A binder to this site on the LytTR family DNA-binding domain-containing protein of Flavihumibacter fluvii faces a mixed chemical problem. The site, made mostly of strands, places aromatic and aliphatic side chains among arginines, lysine and histidines. Covering the greasy groups sheds water favorably, but covering the polar ones is costly unless they find new partners.

The target sequence is: MKNNYLLFEAKGLMQRVAIDSILFARSKRNYCSVHTGHGIHHLRCSLQNLIAYPNLDGMVQIHRSFAVNIHQVTGLRRNEVLIHQVRLPLARNIFKKVHEVFLDSP

The starting binder is a nanobody: QVQLQESGGGLVQAGGSLRLSCAASGSISSIWGAGWYRQAPGKQRELVAVIIDGLISYADSVKGRFTISRDNAKNTVYLQMDSLRPEDTAVYYCNADFFDDTDPDYWGQGTQVTVSS

This is the structural model for those sequences.
């Protein structure tokens, strides 16, 4: 299996995050918190830089403060994305794009 | 500097109960979301329970037996584990995301839960 990891350094520690374990990312002022099935990782980056990472094909920005792994989404409404019981806000002006991506994901 | 510390593990017979605590120390804002994770020998760390802004999700293997909760006044997250089984044996870790830019330290040492048959 090829590398399916996001590599980053935080506080002097190099870490790997399995891309298929990523559930969603939340933007804070100077950090992104990346919520995974294995833990929460705090990266000093913007959401735009995070989702532009070459191997992160499934990450879709759904709100100014949130991006989701579309392959982990279990439900979609006009104003929210569901990852199991976790509800995240979905911006009105991007619903159509997110809906198309959700339908195209096998 | 913020540190998350797990406690409450131990040795228990199958069918027993334990309550784990995850206390955040330092000058911090409120917890936005938190999770409990566990790692058995030779296995990957797996998500057990999540609480995000009051909404709760559990792994299928623990649903109905484990209950996550939090005390915002103490900045503490709990995992009540009932009807424990030998397959729940693992080191349990917590992690949290805060409303502000708080970046807690790396994983703690965790707390060992051992369930004997």
């Amino acid at each position: 299996m090829k590398n399916n990891y996001l590599l980053f350094e935080a506080k002097g520690l190099m870490q790997r995050v399995a891309i298929d374990s990523i559930l969603f990312a939340r933007s804070k002022r100077n950090y992104c918190s990346v919520h995974t099935g294995h833990g929460i990782h705090h990266l000093r980056c913007s959401l735009q830089n995070l989702i532009a990472y070459p191997n992160l094909d499934g990450m879709v920005q759904i709100h100014r403060s949130f991006a989701v792994n579309i392959h982990q989404v279990t439900g979609l409404r006009r104003n929210e994305v569901l990852i199991h019981q976790v509800r995240l806000p979905l911006a009105r002006n991007i619903f159509k794009k997110v809906h198309e991506v959700f339908l195209d994901s096998p | 500097q913020v540190q998350l510390q797990e406690s409450g593990g131990g040795l228990v017979q199958a069918g027993g109960s334990l309550r784990l605590s995850c206390a955040a120390s330092g000058s911090i804002s409120s917890i936005w979301g938190a999770g409990w994770y566990r790692q058995a020998p030779g296995k990957q760390r797996e998500l057990v329970a999540v609480i995000i802004d009051g909404l709760i999700s559990y792994a299928d293997s623990v649903k109905g037996r484990f209950t996550i909760s939090r005390d915002n006044a103490k900045n503490t997250v709990y995992l009540q584990m009932d009807s424990l089984r030998p397959e729940d044996t693992a080191v349990y870790y917590c992690n949290a995301d805060f409303f502000d830019d708080t970046d807690p330290d790396y994983w703690g040492q965790g707390t060992q839960v051992t369930v004997s048959s």

Numbering runs sequentially along each chain and follows no antibody scheme. Nothing here has been measured: all structures and outcomes are computed. Each candidate is built on, and compared with, the best design so far, called the working design.

## Candidate 1

Q: Is Phe98Tyr + Pro104Tyr + Asp105Phe deleterious to binding?

A: Yes, it is predicted to be deleterious. In the starting CDR3 loop, the backbone of Phe98 bonds to target Arg26, Pro104 rests on target His42, and Asp105 forms a salt bridge with target Lys11. The candidate has no reliable pose. Added bulk or the lost charge could be responsible, but no edit can be singled out, and none is kept.

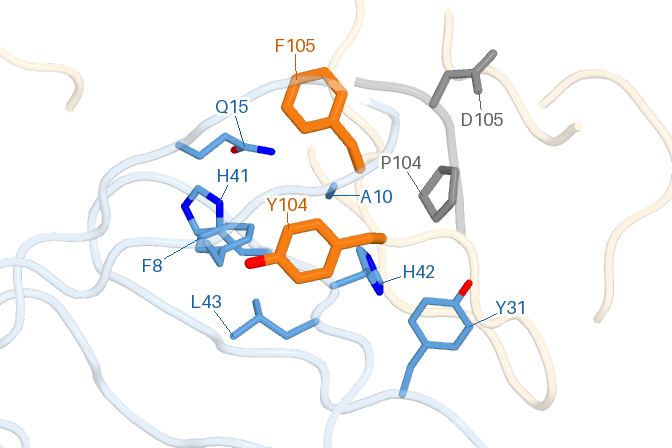
Pro104Tyr and Asp105Phe, laid onto the earlier pose near target Ala10, Tyr31 and His42, with old side chains gray, new ones orange and target residues blue. In every panel, a dashed line is a polar contact in that particular model; some don't hold up in repeat predictions, and the text doesn't count them.

## Candidate 2

Q: Any binding penalty from Asp103Gly?

A: None; the prediction is a bonus. Asp103 lies against target Tyr31 and His42, with its backbone bonded to target Lys11. Glycine loses that bond and only grazes the rings, but binder residues 98 and 101 gain hydrogen bonds to target Lys28 and Tyr31, respectively. Glycine's flexibility may let CDR3 settle more comfortably. The edit joins the working design.

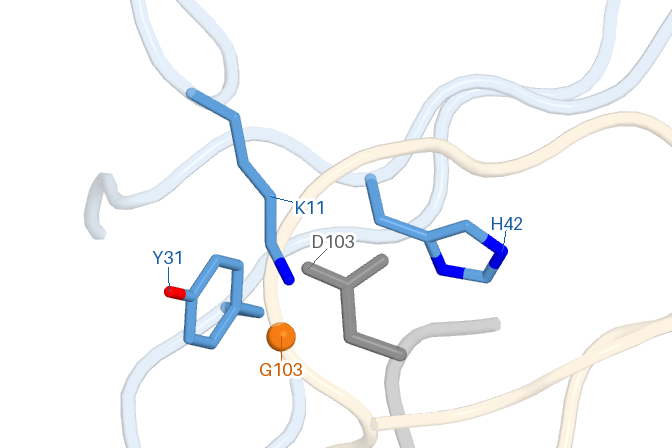
Asp103Gly with target Lys11, Tyr31 and His42.

## Candidate 3

Q: Would the binder bind better or worse after Asp101Asn?

A: Worse, according to the model. In CDR3, Asp101 nestles against target Arg29, Asn30 and Tyr31, hydrogen bonding to Asn30 and the nearby backbone. Asparagine trades all this for a backbone bond to target Lys28. In this arrangement of the loop, the charged carboxylate is probably the better partner for backbone NH groups. Asp101 stays.

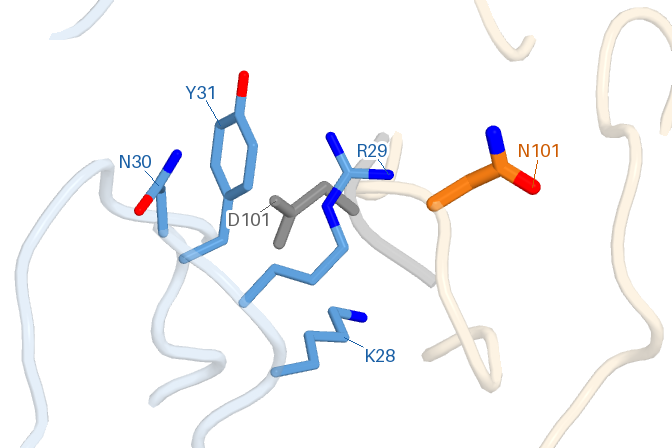
Asp101Asn with target Lys28, Arg29, Asn30 and Tyr31.

## Candidate 4

Q: Should Phe99Leu be avoided?

A: Yes, predicted binding drops. Either residue bonds to target Arg26 through its backbone, so the local contact does not explain the result. Farther along CDR3, Asp101 and Pro104 lose their packing on target Tyr31, while Asp105 gains a salt bridge to target Lys11. The effect may be indirect, through loop shape. The edit is dropped.

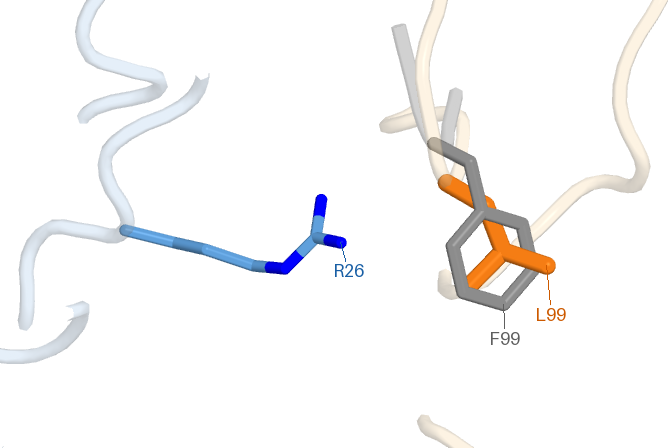
Phe99Leu with target Arg26.

## Candidate 5

Q: Does Trp32Phe render the binder less effective at binding the target?

A: Yes, far less effective in the prediction. Trp32, in CDR1, covers target Phe24, Arg26 and Phe66, and with phenylalanine the model cannot place the binder with confidence. The broad indole likely spans both aromatic rings and the arginine in a way that a smaller ring cannot. Trp32 stays.

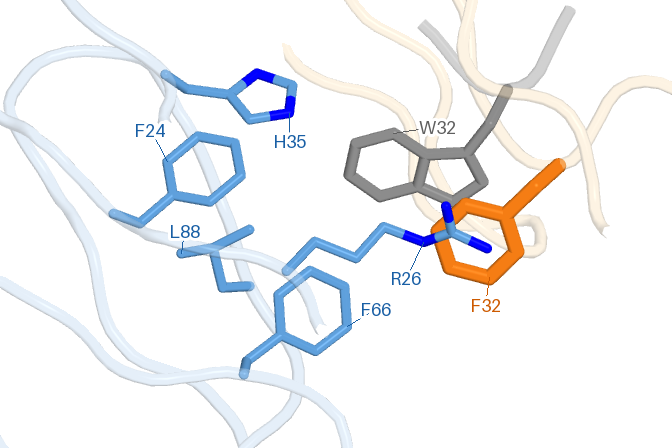
Trp32Phe with target Phe24, Arg26, His35 and Phe66.

## Candidate 6

Q: Is Leu55Gln + Phe98Trp + Phe99Gln deleterious to binding?

A: No, it is predicted to be advantageous. In CDR2, Leu55 simply leans on target Arg87. Gln55 packs against target Val86 as well, and hydrogen bonds to Arg87, including its backbone. Binder positions 98 and 99 keep their backbone bonds. An amide suits an exposed strand, making Gln55 a plausible contributor, although the edits are not tested separately. All three enter the working design.

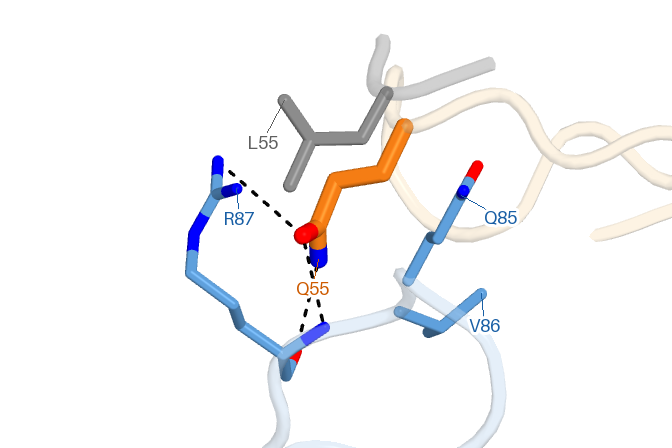
Leu55Gln with target Gln85, Val86 and Arg87.

## Candidate 7

Q: Any binding penalty from Ser57Glu?

A: None is predicted, and no bonus either. Ser57, in CDR2, hydrogen bonds to the backbone of target His84. Glutamate bonds to the backbone of target Gln85 instead and rests against that residue. This looks like an even exchange of polar contacts, and Ser57 remains.

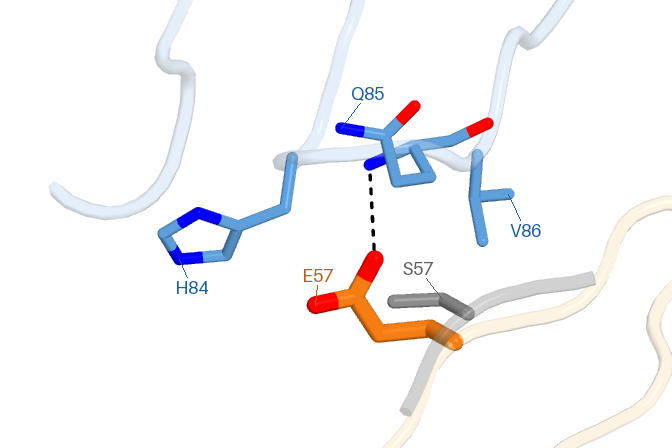
Ser57Glu with target His84, Gln85 and Val86.

## Candidate 8

Q: Would the binder bind better or worse after Gln55Glu?

A: Worse, the model suggests. Glutamate forms a salt bridge with target Arg87, but gives up glutamine's bond to that residue's backbone and its packing on target Val86 and Arg87. Unlike an amide, a carboxylate cannot donate a hydrogen bond, and an exposed ion pair may be poor compensation. Gln55 stays.

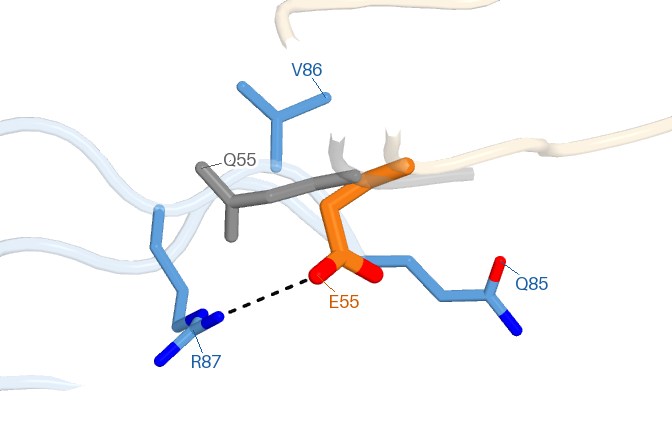
Gln55Glu with target Gln85, Val86 and Arg87.

## Candidate 9

Q: Should Asp105Leu + Tyr106Thr be avoided?

A: Not necessarily; the pair is computed to be neutral. At the end of CDR3, Leu105 still packs on target His42, though without aspartate's hydrogen bond. Thr106, like tyrosine, touches and hydrogen bonds to target Lys11. This stretch seems to accept quite different side chains, but the working design is unchanged.

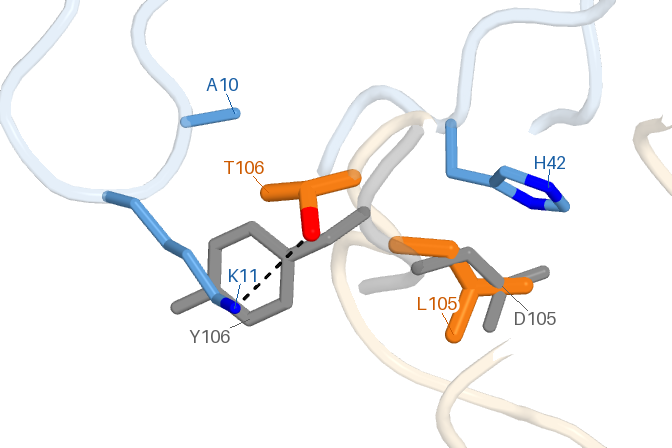
Asp105Leu and Tyr106Thr with target Ala10, Lys11 and His42.

## Candidate 10

Q: Does Ser57Met + Trp98Pro render the binder less effective?

A: No, it is modelled as more effective. Met57 replaces serine's hydrogen bond with packing across target His84, Gln85 and Val86, a surface that may suit a long, flexible, nonpolar chain. Pro98 preserves the backbone bonds to target Arg26 and Lys28 and could stiffen CDR3. Binder Asp101 also shifts, leaving target Arg29 and Asn30 for a backbone bond to Lys28. The credit cannot be divided, and both edits are carried forward.

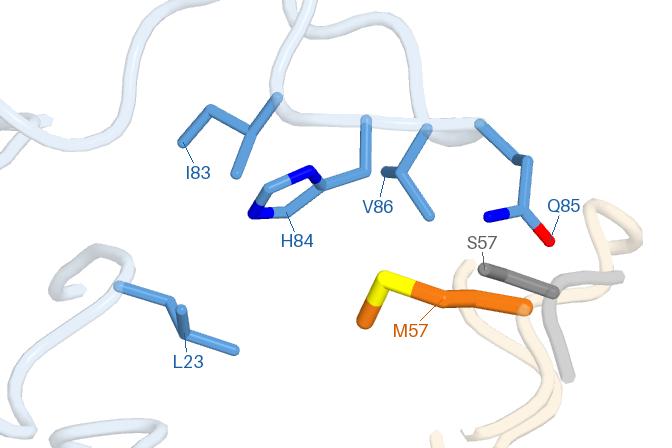
Ser57Met with target Ile83, His84, Gln85 and Val86.

## Candidate 11

Q: Is Ala96Val + Pro98Gly + Asp101Asn deleterious to binding?

A: No, the predicted effect is neutral. These CDR3 positions all retain their backbone bonds: 96 to target His42, 98 to target Arg26 and Lys28, and 101 to Lys28. Asp101Asn may be tolerated now because the aspartate has already lost the contacts it made earlier, though the other edits could mask a cost. None is adopted.

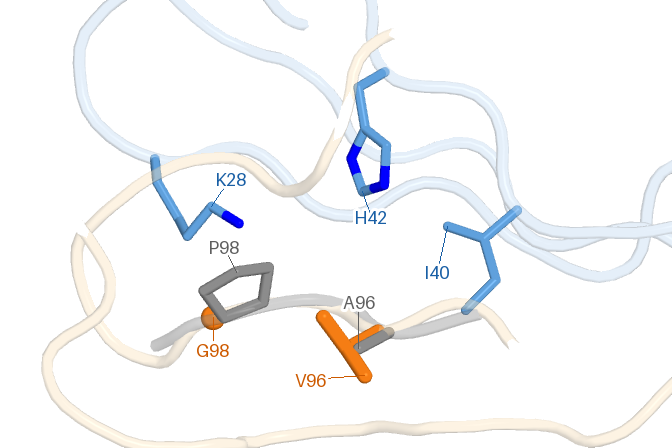
Ala96Val and Pro98Gly with target Lys28, Ile40 and His42.

## Candidate 12

Q: Any binding penalty from Asp97His?

A: Yes, a large predicted penalty. In CDR3, Asp97 forms salt bridges with target Arg26 and Lys28 and hydrogen bonds to target Ser33 and His35. With histidine, no dependable pose emerges. A compact anion appears well matched to this cluster of positive charges and donors, whereas histidine is bulkier and lacks the negative charge. Asp97 stays.

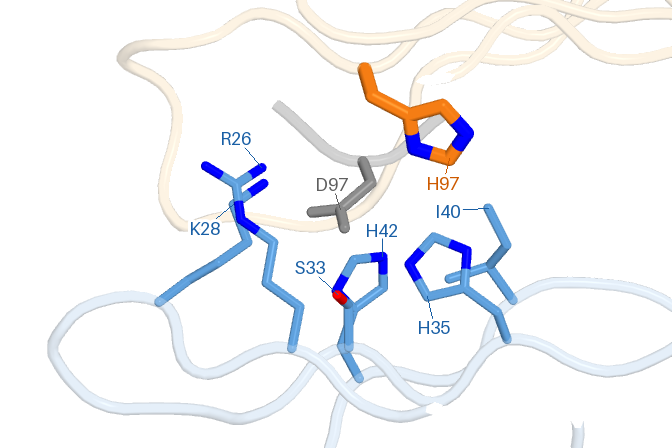
Asp97His with target Arg26, Lys28, Ser33 and His35.

## Candidate 13

Q: Would the binder bind better or worse after Asp97Met + Tyr106Glu?

A: Much worse, by prediction. Met97 packs on target His35 and Ile40 but loses aspartate's salt bridges and hydrogen bonds. Glu106 makes no lasting contact, where tyrosine now rests on target Leu13. Binder Asn95 and Ala96 also lose their hold on target Ile40 and His42. Given the histidine result, losing Asp97 is the likely main cause, though Glu106 may contribute. Neither edit is kept.

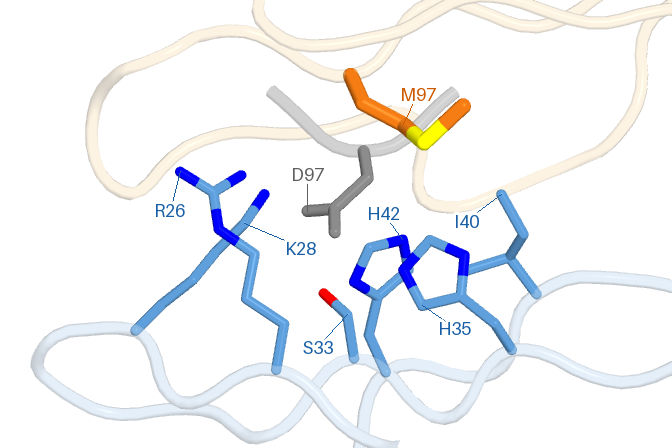
Asp97Met with target Arg26, Lys28, His35 and Ile40.

## Candidate 14

Q: Should Gln55Trp + Pro98Glu + Gly103His be avoided?

A: Yes, predicted binding falls sharply, and the model finds no convincing pose. The edits remove the glutamine bonded to the backbone of target Arg87, put a charge at a position bonded to target Arg26 and Lys28, and add bulk near target His42, where glycine helped. Any of these could matter, and all are discarded.

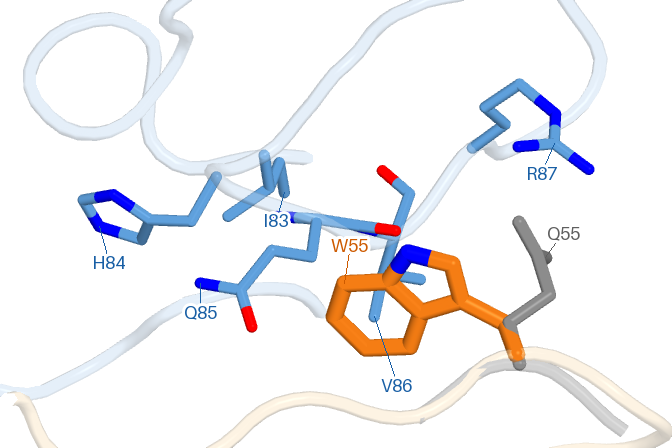
Gln55Trp, laid onto the earlier pose beside target Gln85, Val86 and Arg87.

## Candidate 15

Q: Does Met57Ser + Ala96Trp render the binder less effective?

A: Yes, it is expected to be far less effective, with no trustworthy pose. The pair removes methionine's packing on target His84, Gln85 and Val86 and puts a large ring where the binder's backbone bonds to target His42. Earlier designs dock with Ser57, so crowding by Trp96 is the likelier, though unproven, cause. The working design stands.

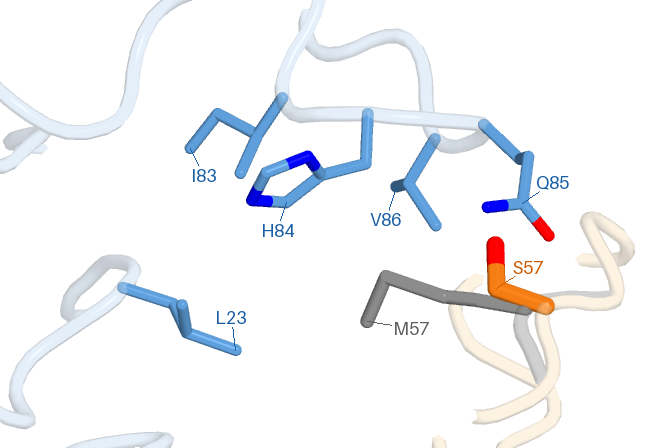
Met57Ser, laid onto the earlier pose beside target His84, Gln85 and Val86.

## Candidate 16

Q: Is Gln55Leu + Thr102Pro deleterious to binding?

A: Yes, strongly so in the model, which leaves the pose uncertain. Leucine cannot reproduce glutamine's bond to the backbone of target Arg87, and proline replaces a threonine lying on target Tyr31. Since earlier designs dock with Leu55, a CDR3 backbone constrained by Pro102 may be the larger problem, but this is not isolated. Neither edit is adopted.

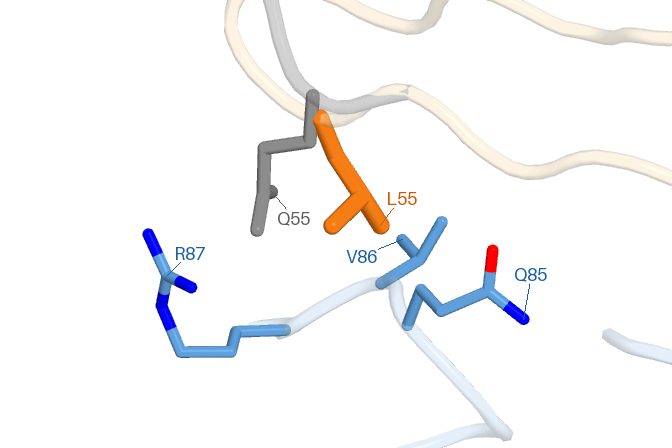
Gln55Leu, laid onto the earlier pose beside target Gln85, Val86 and Arg87.

## Candidate 17

Q: Any binding penalty from Asp101Gly?

A: The model shows none, and no bonus either. Glycine keeps aspartate's backbone bond to target Lys28, and binder Gly103 gains one to target His42. This supports the inference that the side chain at 101 matters little in the loop's present arrangement. The working design keeps Asp101.

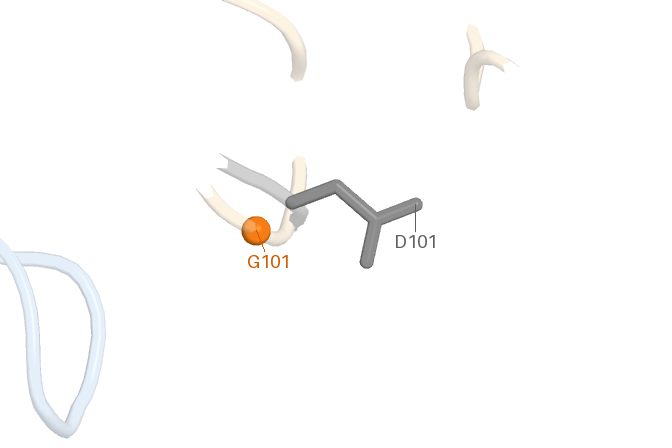
Asp101Gly, with no target residue close enough to be drawn.

## What this target wants

The best design is candidate 10, which carries Leu55Gln + Ser57Met + Phe98Pro + Phe99Gln + Asp103Gly relative to the start. It is predicted to bind far better than the starting nanobody, with a confidently modelled interface.

Its sequence is: QVQLQESGGGLVQAGGSLRLSCAASGSISSIWGAGWYRQAPGKQRELVAVIIDGQIMYADSVKGRFTISRDNAKNTVYLQMDSLRPEDTAVYYCNADPQDDTGPDYWGQGTQVTVSS

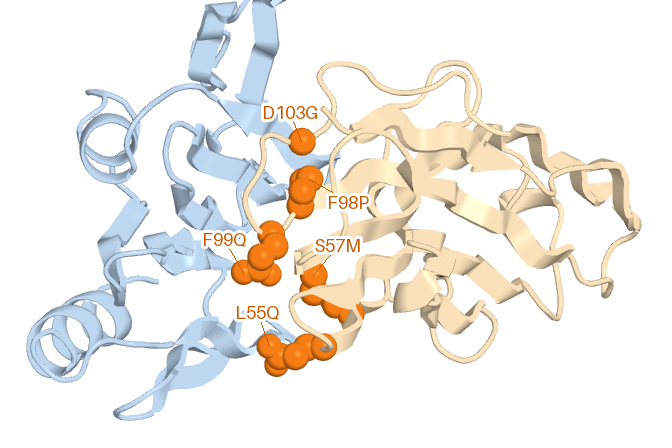
The final complex, with the target pale blue, the binder pale orange and side chains that differ from the start as orange spheres.

The predictions favor two anchors on the binder: a broad aromatic, Trp32, over target Phe24, Arg26 and Phe66, and a compact acid, Asp97, among target Arg26, Lys28, Ser33 and His35. In CDR2, they favor a neutral amide at 55 for the backbone of target Arg87 and, less certainly, methionine at 57 across target His84 to Val86. Framework residues Tyr37, Gln44, Arg45, Leu47 and Trp107, none of them varied here, meet target Gly37 to Gly39.

Much of the remaining CDR3 contact runs through its backbone, so loop shape seems to matter. Glycine is favored at 103, while position 98 accepts several side chains and 101 needs an acid only in the earlier arrangement. The predictions argue against shrinking Trp32, replacing Asp97, putting leucine at 99, or choosing glutamate at 55 merely because an arginine is near. Bulky residues at 96, 103 and 104 and proline at 102 also warrant caution, although that evidence comes only from combined edits.